User: The target is the ribosomal silencing factor RsfS from Eubacteriales, and the binder is a nanobody.
Target sequence: MSKISVLEIAAKALNDKKATDLYAVKISDLTIIADYFLLATATSTTHVRALVNAVEEALEKVGIQPHHVEGKATGWILLDYGDTVIHVFTKEAREYYQLERLWNDGEKIDLAKILETAQEAE
Starting nanobody, the first template: QVQLVESGGGLVQAGGSLRLSCAASGSIFSDALVGWYRQAPGKQRELVATIFGSVVRLYADSVKGRFTISRDNAKNTVYLQMNSLKPEDTAVYYCRHKYFAEGRGYDYWGQGTQVTVSS

Co-folded model of the target and the binder:
Amino acid sequence: MSKISVLEIAAKALNDKKATDLYAVKISDLTIIADYFLLATATSTTHVRALVNAVEEALEKVGIQPHHVEGKATGWILLDYGDTVIHVFTKEAREYYQLERLWNDGEKIDLAKILETAQEAE
Amino acid sequence: QVQLVESGGGLVQAGGSLRLSCAASGSIFSDALVGWYRQAPGKQRELVATIFGSVVRLYADSVKGRFTISRDNAKNTVYLQMNSLKPEDTAVYYCRHKYFAEGRGYDYWGQGTQVTVSS
């Protein structure tokens, strides 16, 4: 039986709302800010907002609120849930920032397994 | 126009500490991706640390546990606290601000500040 987690709930919400290029990594570093990053791509700034809303709604249903939401005007929105930070980009912004290059050495998370587990629990 | 001014470099003995500052003038945004880079003589410029917003902080493996990046939005300033300095940290340190808005990328570099760590 898997635990419900911010990463799992957010990934399912993003996938259900048709985010693309979902990518998750476990950060093995000395920072105390976050353990996981989850990245998603939207087709437009309107879609960015819809994805962010879907994540916030899904987590609120289990009593979890974000600590911080950043970047609302840029085509890159960051949702800070403490142990997990979620990044939602338009395609153009994702290509410009190329954040994945900053944590290439992190442990990639198998999102297919996470989404399969959530489906089984339903 | 945006201008970035680094300060806080200098000569320090190994094991010592320095705090670098990158002060921005003009309309710098709290949602910019800010990084510290360094370039040692004869080497390529490399990323040292980066911060986005108040929470995303990433470090090169060579500086993890010794360097801390932080941000003071009220002062439009980003800091790099460098502890337990080693001779191999000797380099010119540059700050960089990037952000993307309305289909356009903005990418600013400071002029650099020298850090020299003696043995």
Every structure and every binding change discussed here is computed, taken from how confidently a structure prediction model forms each variant's interface, and none is measured.
Evaluate Phe52Tyr+Val56Ile, both in CDR2: better binder, worse binder, or equivalent?

Expert: Equivalent, by prediction, so the template stays as it is. Counting sequentially along each chain, binder Phe52 packs against target Trp76 and Leu78, and Tyr52 does the same. Ile56 keeps Val56's contact with target Phe37 and adds Leu78 and His87, but binder Tyr59 loses Thr31. The extra contacts may simply be offset by that loss.

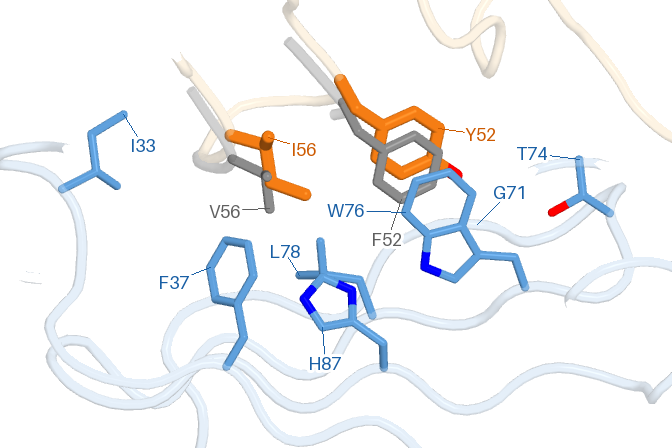
Close-up of Phe52Tyr+Val56Ile, with old side chains gray, new ones orange, and target residues including Phe37, Trp76, Leu78 and His87 blue. Here and below, any dashes link polar atoms that lie close in one sampled model; the description keeps to bonds found in a majority of the models.

User: If we swap in Lys98Met+Gly105Phe, both in CDR3, is the binder predicted to hold onto the target any differently?

Expert: Yes, it is predicted to lose hold, by a wide margin, and the template is unchanged. Lys98's side chain hydrogen-bonds to the backbone of target Tyr96 and packs on that residue, while Gly105 only grazes it. The mutant has no reliable predicted placement, so its new contacts can't be read. Methionine lacks lysine's charge and hydrogen-bonding ability, a possible reason, though Phe105 could equally be at fault.

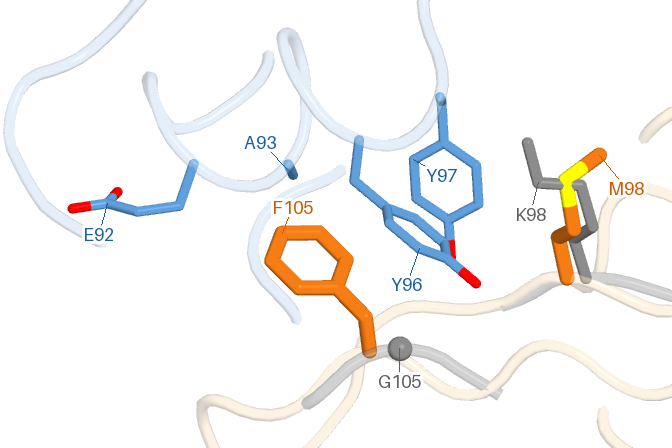
Close-up of Lys98Met+Gly105Phe near target Glu92, Ala93, Tyr96 and Tyr97.

User: What does Tyr99Leu, in CDR3, do to the predicted strength of the complex?

Expert: It weakens it greatly in the model, and the template stays. Tyr99 makes only marginal contact with target Tyr96 and Tyr97, yet the mutant loses its confident docking. So slight a contact doesn't explain so large a drop.

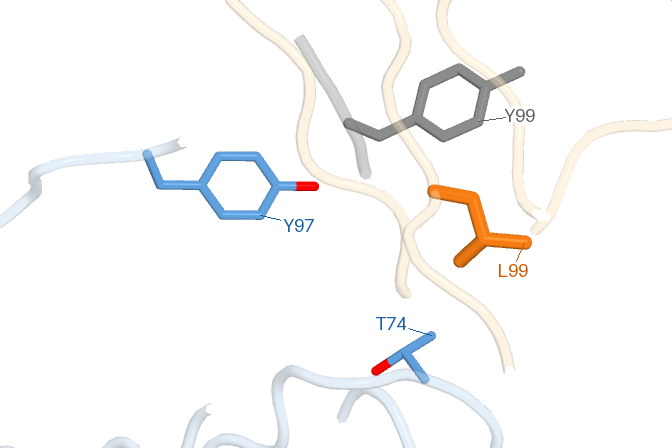
Close-up of Tyr99Leu near target Thr74 and Tyr97.

User: Evaluate Phe52Ile+Lys98Arg, in CDR2 and CDR3: better binder, worse binder, or equivalent?

Expert: Better binder, according to the prediction, and this mutant becomes the template. Ile52 still packs on target Trp76, but exchanges Leu78 for Trp103. Arg98 keeps both of Lys98's interactions with Tyr96: the side-chain hydrogen bond to its backbone and the packing. Isoleucine probably suits this greasy patch, but the two substitutions arrive together and can't be ranked.

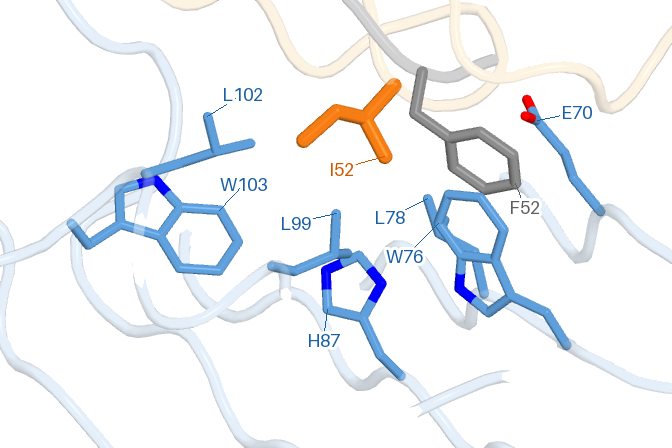
Close-up of Phe52Ile near target Trp76, Leu78, Leu99 and Trp103.

User: On that template, if we swap in Phe100Asp in CDR3, is the grip on the target predicted to change?

Expert: Yes, it is predicted to loosen drastically, so the substitution is dropped. Phe100 lies on the target's helical surface, packing on Glu92, Ala93, Tyr96 and Tyr97, and its backbone hydrogen-bonds to Tyr97. With Asp100 the model finds no dependable arrangement. A likely reason is that aspartate puts a negative charge beside acidic Glu92 and among largely nonpolar neighbors.

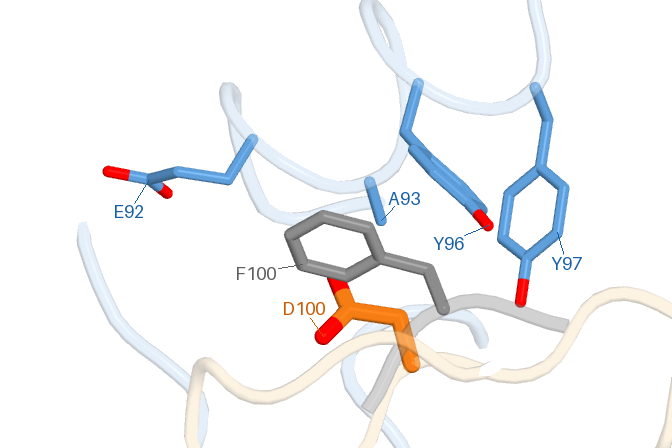
Close-up of Phe100Asp near target Glu92, Ala93, Tyr96 and Tyr97.

User: What does Asp31Asn+Val56Ile+Phe100Asn, spanning all three CDRs, do to the predicted strength of the complex?

Expert: It weakens it in the model, and the template stands. Asn31 actually gains contacts: packing on target Gly71 and Trp76, and side-chain hydrogen bonds to Thr74 and the backbone of Trp76. Ile56 matches Val56, packing on Phe37 and Val85. Asn100 keeps the backbone bond to Tyr97 but no longer packs on Glu92. Placing a polar side chain where Phe100 was may cost more than Asn31 gains, though the mutant doesn't separate them.

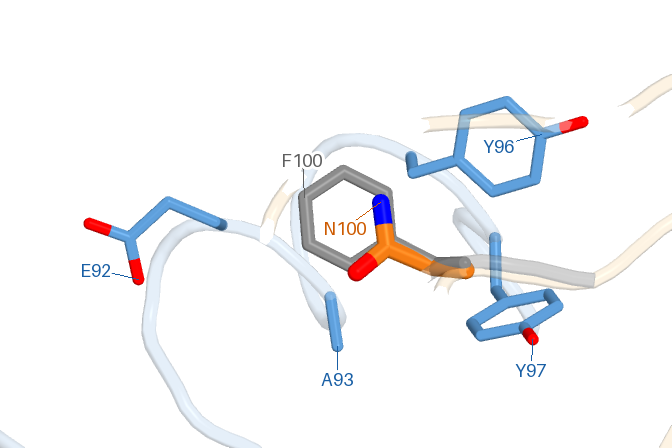
Close-up of Phe100Asn near target Glu92, Ala93, Tyr96 and Tyr97.

User: Evaluate Gly53Tyr in CDR2: better binder, worse binder, or equivalent?

Expert: Better binder, as predicted, and Tyr53 joins the template. Gly53 has no side chain and hardly meets target Glu70 and Leu78. Tyr53 packs on Glu70, Gly71, Trp76 and Leu78, and its side chain hydrogen-bonds to the backbone of Trp76. Neighboring Ser54 loses its hydrogen bonds to Glu70. The new aromatic surface plausibly outweighs them, and here one substitution accounts for the whole gain.

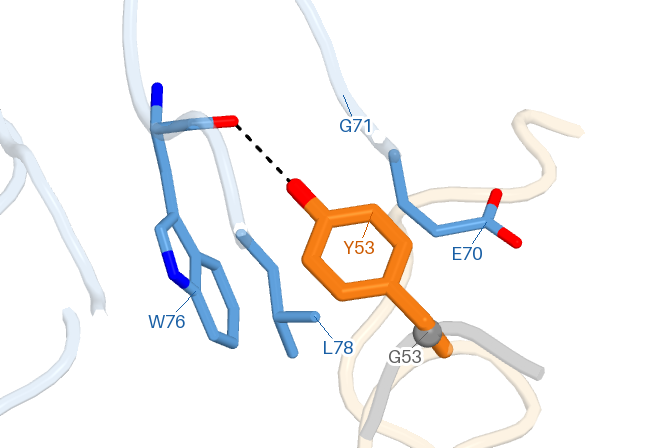
Close-up of Gly53Tyr near target Glu70, Gly71, Trp76 and Leu78.

User: If we swap in Tyr53Ser+Phe100Tyr, is the binder predicted to hold on any differently?

Expert: Yes, it is predicted to hold far less well, and the template is kept. Ser53 retains only Leu78 of Tyr53's target contacts, although Ser54 regains a backbone hydrogen bond to Glu70. Tyr100 reproduces all of Phe100's listed contacts. Loss of the large aromatic at 53 is the more visible cause, but a penalty from Tyr100's added hydroxyl can't be excluded.

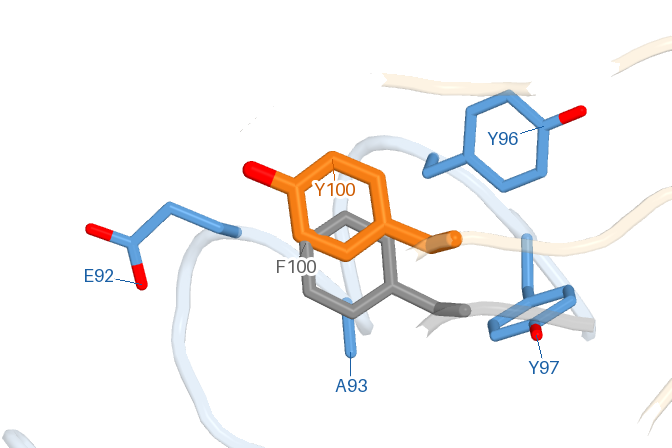
Close-up of Phe100Tyr near target Glu92, Ala93, Tyr96 and Tyr97.

User: What does Arg57Ile+Tyr99Leu+Gly105Ser, one CDR2 and two CDR3 substitutions, do to the predicted strength?

Expert: It strengthens the modelled complex, and all three enter the template. Arg57 only skims target Thr31 and Ile32, whereas Ile57 packs on Phe37 and Trp103, with a backbone hydrogen bond to Trp103. Leu99 touches Tyr96 and Tyr97 as lightly as Tyr99 did, and Ser105 now packs on Tyr96. Tyr53's side-chain hydrogen bond moves from the backbone of Trp76 to that of Gly71. Hydrophobic Ile57 probably fits its aromatic neighbors, but the gain belongs to the trio.

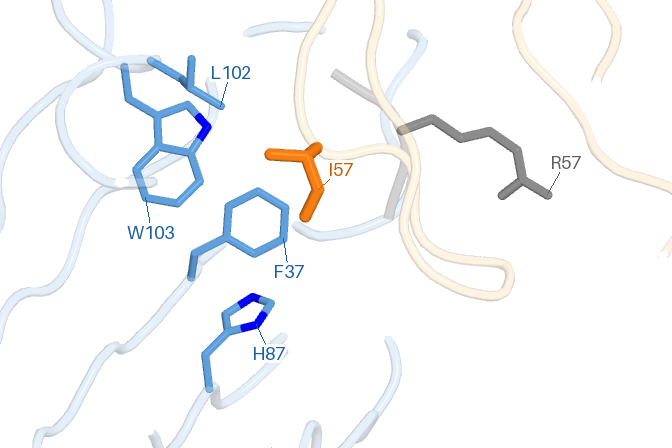
Close-up of Arg57Ile, with the old binder laid onto the new pose, near target Phe37, His87, Leu102 and Trp103.

User: Evaluate Leu33Ile in CDR1: better binder, worse binder, or equivalent?

Expert: Worse binder by far, in the prediction, so Leu33 remains in the template. Both side chains pack on target Trp76 and Tyr97, and Ile57 even gains Leu99 and Leu102. The contacts don't explain the drop. The two residues are equally greasy but differently branched, so shape may matter here.

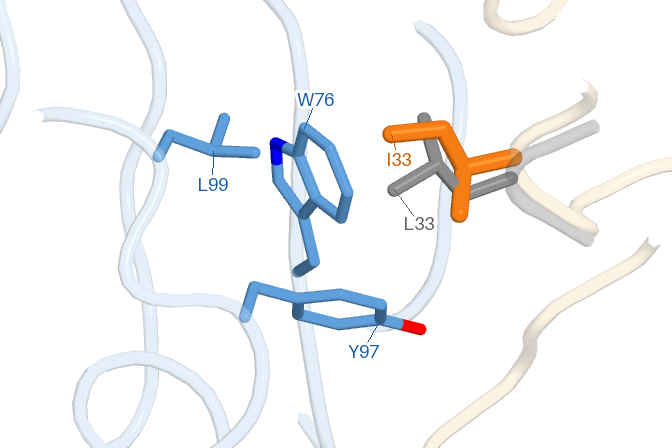
Close-up of Leu33Ile near target Trp76, Tyr97 and Leu99.

User: If we swap in Ser54His+Phe100Ile, in CDR2 and CDR3, is the hold on the target predicted to change?

Expert: Yes, it is predicted to improve, and the pair is carried forward. Ser54 has no lasting target contact in this template, while His54 packs on His68 and hydrogen-bonds to Asp80. Ile100 preserves every listed contact of Phe100, including the backbone bond to Tyr97. Tyr53 gives up its bond to the backbone of Gly71. His54's polar partner offers a plausible reason, but Ile100's share is unknown.

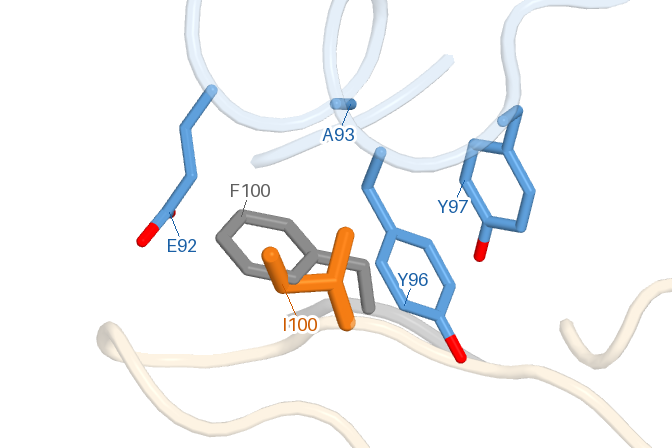
Close-up of Phe100Ile near target Glu92, Ala93, Tyr96 and Tyr97.

User: What does Tyr59Trp, at the end of CDR2, do to the predicted strength of the complex?

Expert: It weakens it severely in the model, and Tyr59 stays in the template. Tyr59 packs on target Thr31 and Ile32, but Trp59 finds no stable partner. Nearby, Val56 loses Ile32, Lys64 loses Asp29 and Tyr53 loses Leu78. The bulkier ring may not fit this loop as tyrosine does.

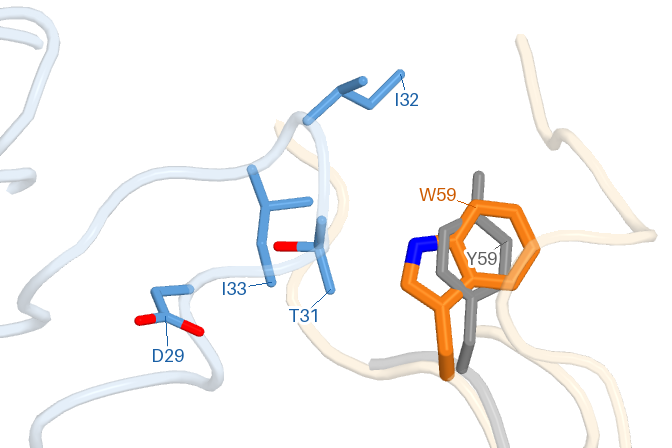
Close-up of Tyr59Trp near target Asp29, Thr31 and Ile32.

User: Evaluate Val55Leu+Arg98Lys+Ile100Pro, one in CDR2 and two in CDR3: better binder, worse binder, or equivalent?

Expert: Much worse binder, by prediction, and the template is untouched. Val55 packs on target Phe37, Leu78 and Val85; Arg98 bonds to and packs on Tyr96; Ile100 covers the helix from Glu92 to Tyr97. The mutant's pose is too uncertain to show what replaces them. Proline's rigid backbone is a suspect at 100, where the backbone itself bonds to Tyr97, but nothing isolates it.

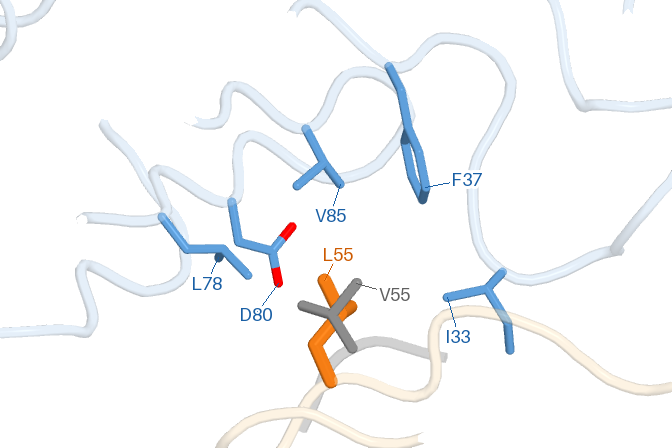
Close-up of Val55Leu near target Phe37, Leu78, Asp80 and Val85.

User: If we swap in Leu99Tyr, restoring the original CDR3 residue, is the binder predicted to hold on any differently?

Expert: Not really; the prediction is about the same, and Leu99 stays in the template. Either residue only brushes target Tyr96 and Tyr97. Elsewhere, Lys64 gains a salt bridge with Asp29, and Ala101 and Glu102 reach Thr74, while Ser105 loses Tyr96. These changes may cancel out.

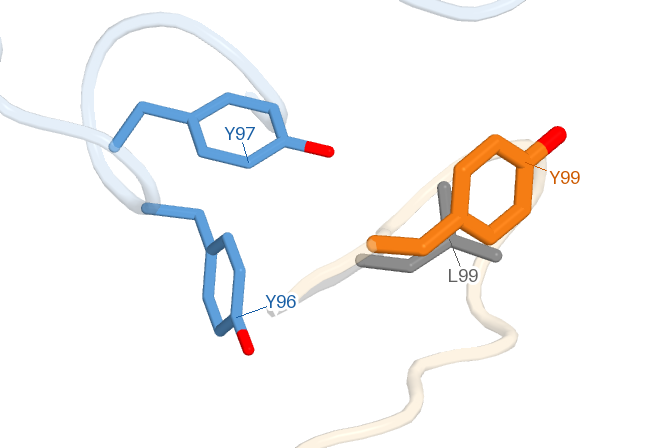
Close-up of Leu99Tyr near target Tyr96 and Tyr97.

User: What does Tyr59Trp+Tyr106Ile, in CDR2 and CDR3, do to the predicted strength?

Expert: It weakens it sharply in the model, so neither is kept. Trp59 holds Thr31 this time but still misses Ile32, as does Val56. Tyr106's backbone hydrogen bond to target Tyr96 disappears, leaving Ile106 with a glancing touch. Trp59 is already predicted to be harmful alone, so Ile106's own effect remains unclear.

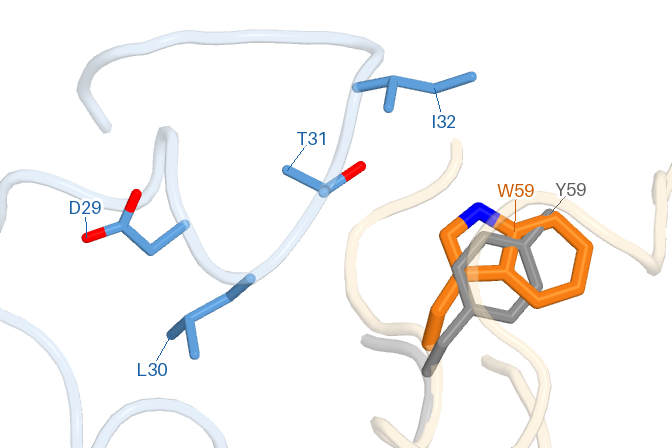
Close-up of Tyr59Trp, from the mutant with Tyr106Ile, near target Asp29, Thr31 and Ile32.

User: Evaluate Asp31Tyr+Asp107Val, in CDR1 and CDR3: better binder, worse binder, or equivalent?

Expert: Far worse binder, the model predicts, and the template holds. Asp31 forms a salt bridge with target Lys72, and Asp107 lies at the edge of Tyr96. No trustworthy pose emerges for the mutant. Tyr31 can't supply the negative charge that pairs with Lys72, a reasonable partial explanation, with Val107's role unresolved.

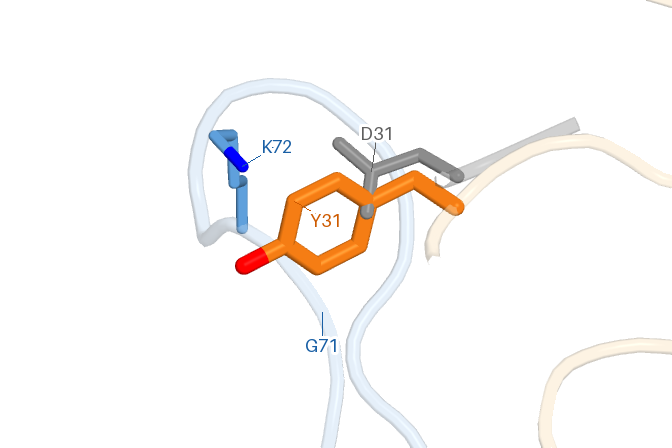
Close-up of Asp31Tyr, laid onto the earlier design's pose, near target Gly71 and Lys72.

User: If we swap in Arg98Trp+Gly103Pro+Ser105Ile, all in CDR3, is the hold on the target predicted to change?

Expert: Yes, it is predicted to fail badly, and the template is retained. At stake are Arg98's side-chain bond to the backbone of target Tyr96, Gly103's backbone bond to Glu92, and Ser105's packing on Tyr96. The model can't place the mutant convincingly. Replacing flexible glycine with rigid proline could disturb the loop, but any of the three might be responsible.

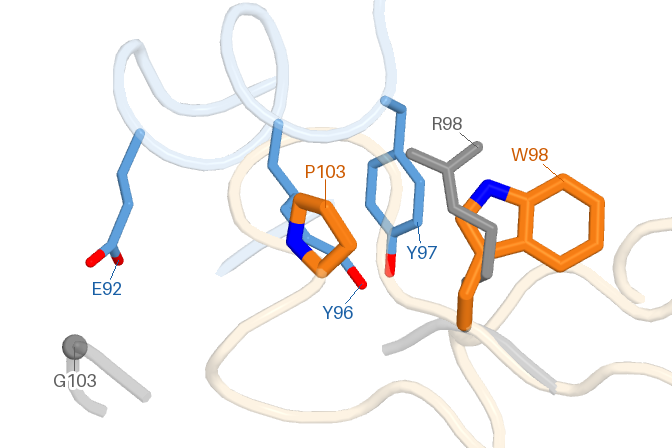
Close-up of Arg98Trp+Gly103Pro, laid onto the earlier design's pose, near target Glu92, Tyr96 and Tyr97.

User: What does Tyr59Lys, in CDR2, do to the predicted strength of the complex?

Expert: It weakens it greatly in the model, and Tyr59 is kept. Lys59 leaves target Thr31 and Ile32 and only skirts Arg101, Leu102 and Asp105. Val56 also loses Ile32, and Ile57 its backbone bond to Trp103. New contacts from Ile52, Tyr53 and His54 don't compensate. Lysine lacks the aromatic ring that tyrosine lays against this loop, a likely factor.

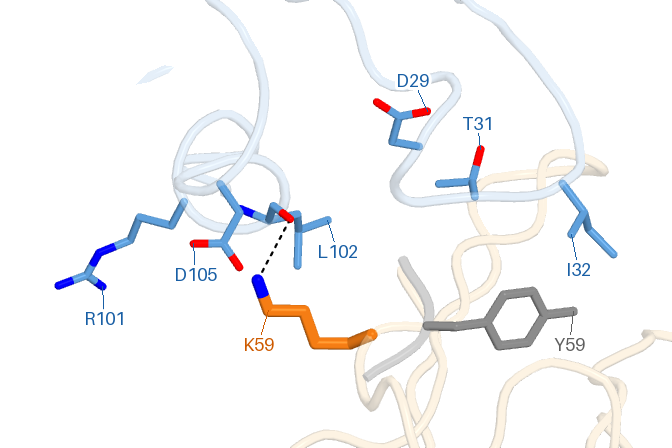
Close-up of Tyr59Lys near target Thr31, Ile32, Arg101, Leu102 and Asp105.

User: Which design ends up best, and what does this target want from a binder?

Expert: The best is the template containing Phe52Ile, Gly53Tyr, Ser54His, Arg57Ile, Tyr99Leu, Lys98Arg, Phe100Ile and Gly105Ser, predicted to be a far better binder than the start.
Final nanobody: QVQLVESGGGLVQAGGSLRLSCAASGSIFSDALVGWYRQAPGKQRELVATIIYHVVILYADSVKGRFTISRDNAKNTVYLQMNSLKPEDTAVYYCRHRLIAEGRSYDYWGQGTQVTVSS

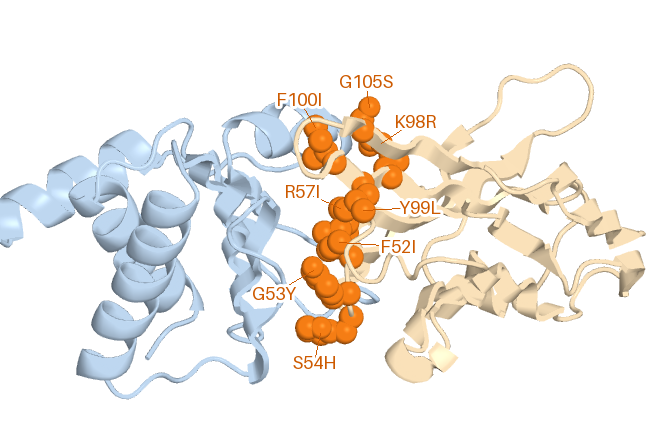
The whole final complex, with the target pale blue, the binder pale orange, and the side chains that differ from the start as orange spheres.

The predictions favor a largely hydrophobic CDR2 with a few well-placed polar groups. Tyr53 is the clearest gain, covering target Glu70, Gly71 and Leu78. Ile52 and Ile57 suit the surface around Trp76 and Trp103, and His54 can reach His68 and Asp80, though these three were tested only in combinations. Val56 gains nothing evident from becoming isoleucine. Tyr59 should stay: tryptophan and lysine each fare far worse alone, and both lose Ile32.

On the helix, position 100 favors a hydrophobic side chain, phenylalanine or isoleucine, against Ala93, Tyr96 and Tyr97. Aspartate is strongly disfavored; asparagine, tyrosine and proline appear only in losing combinations. Position 98 favors a long, positively charged side chain that bonds to Tyr96's backbone, but arginine's advantage over lysine is unproven. Keeping Gly103 and a small residue at 105 is the cautious choice.

In CDR1, Leu33 is worth preserving even against isoleucine, and Asp31 offers a charge partner for Lys72. Position 99 depends on context: leucine fares badly in the starting design, yet matches tyrosine in the later one.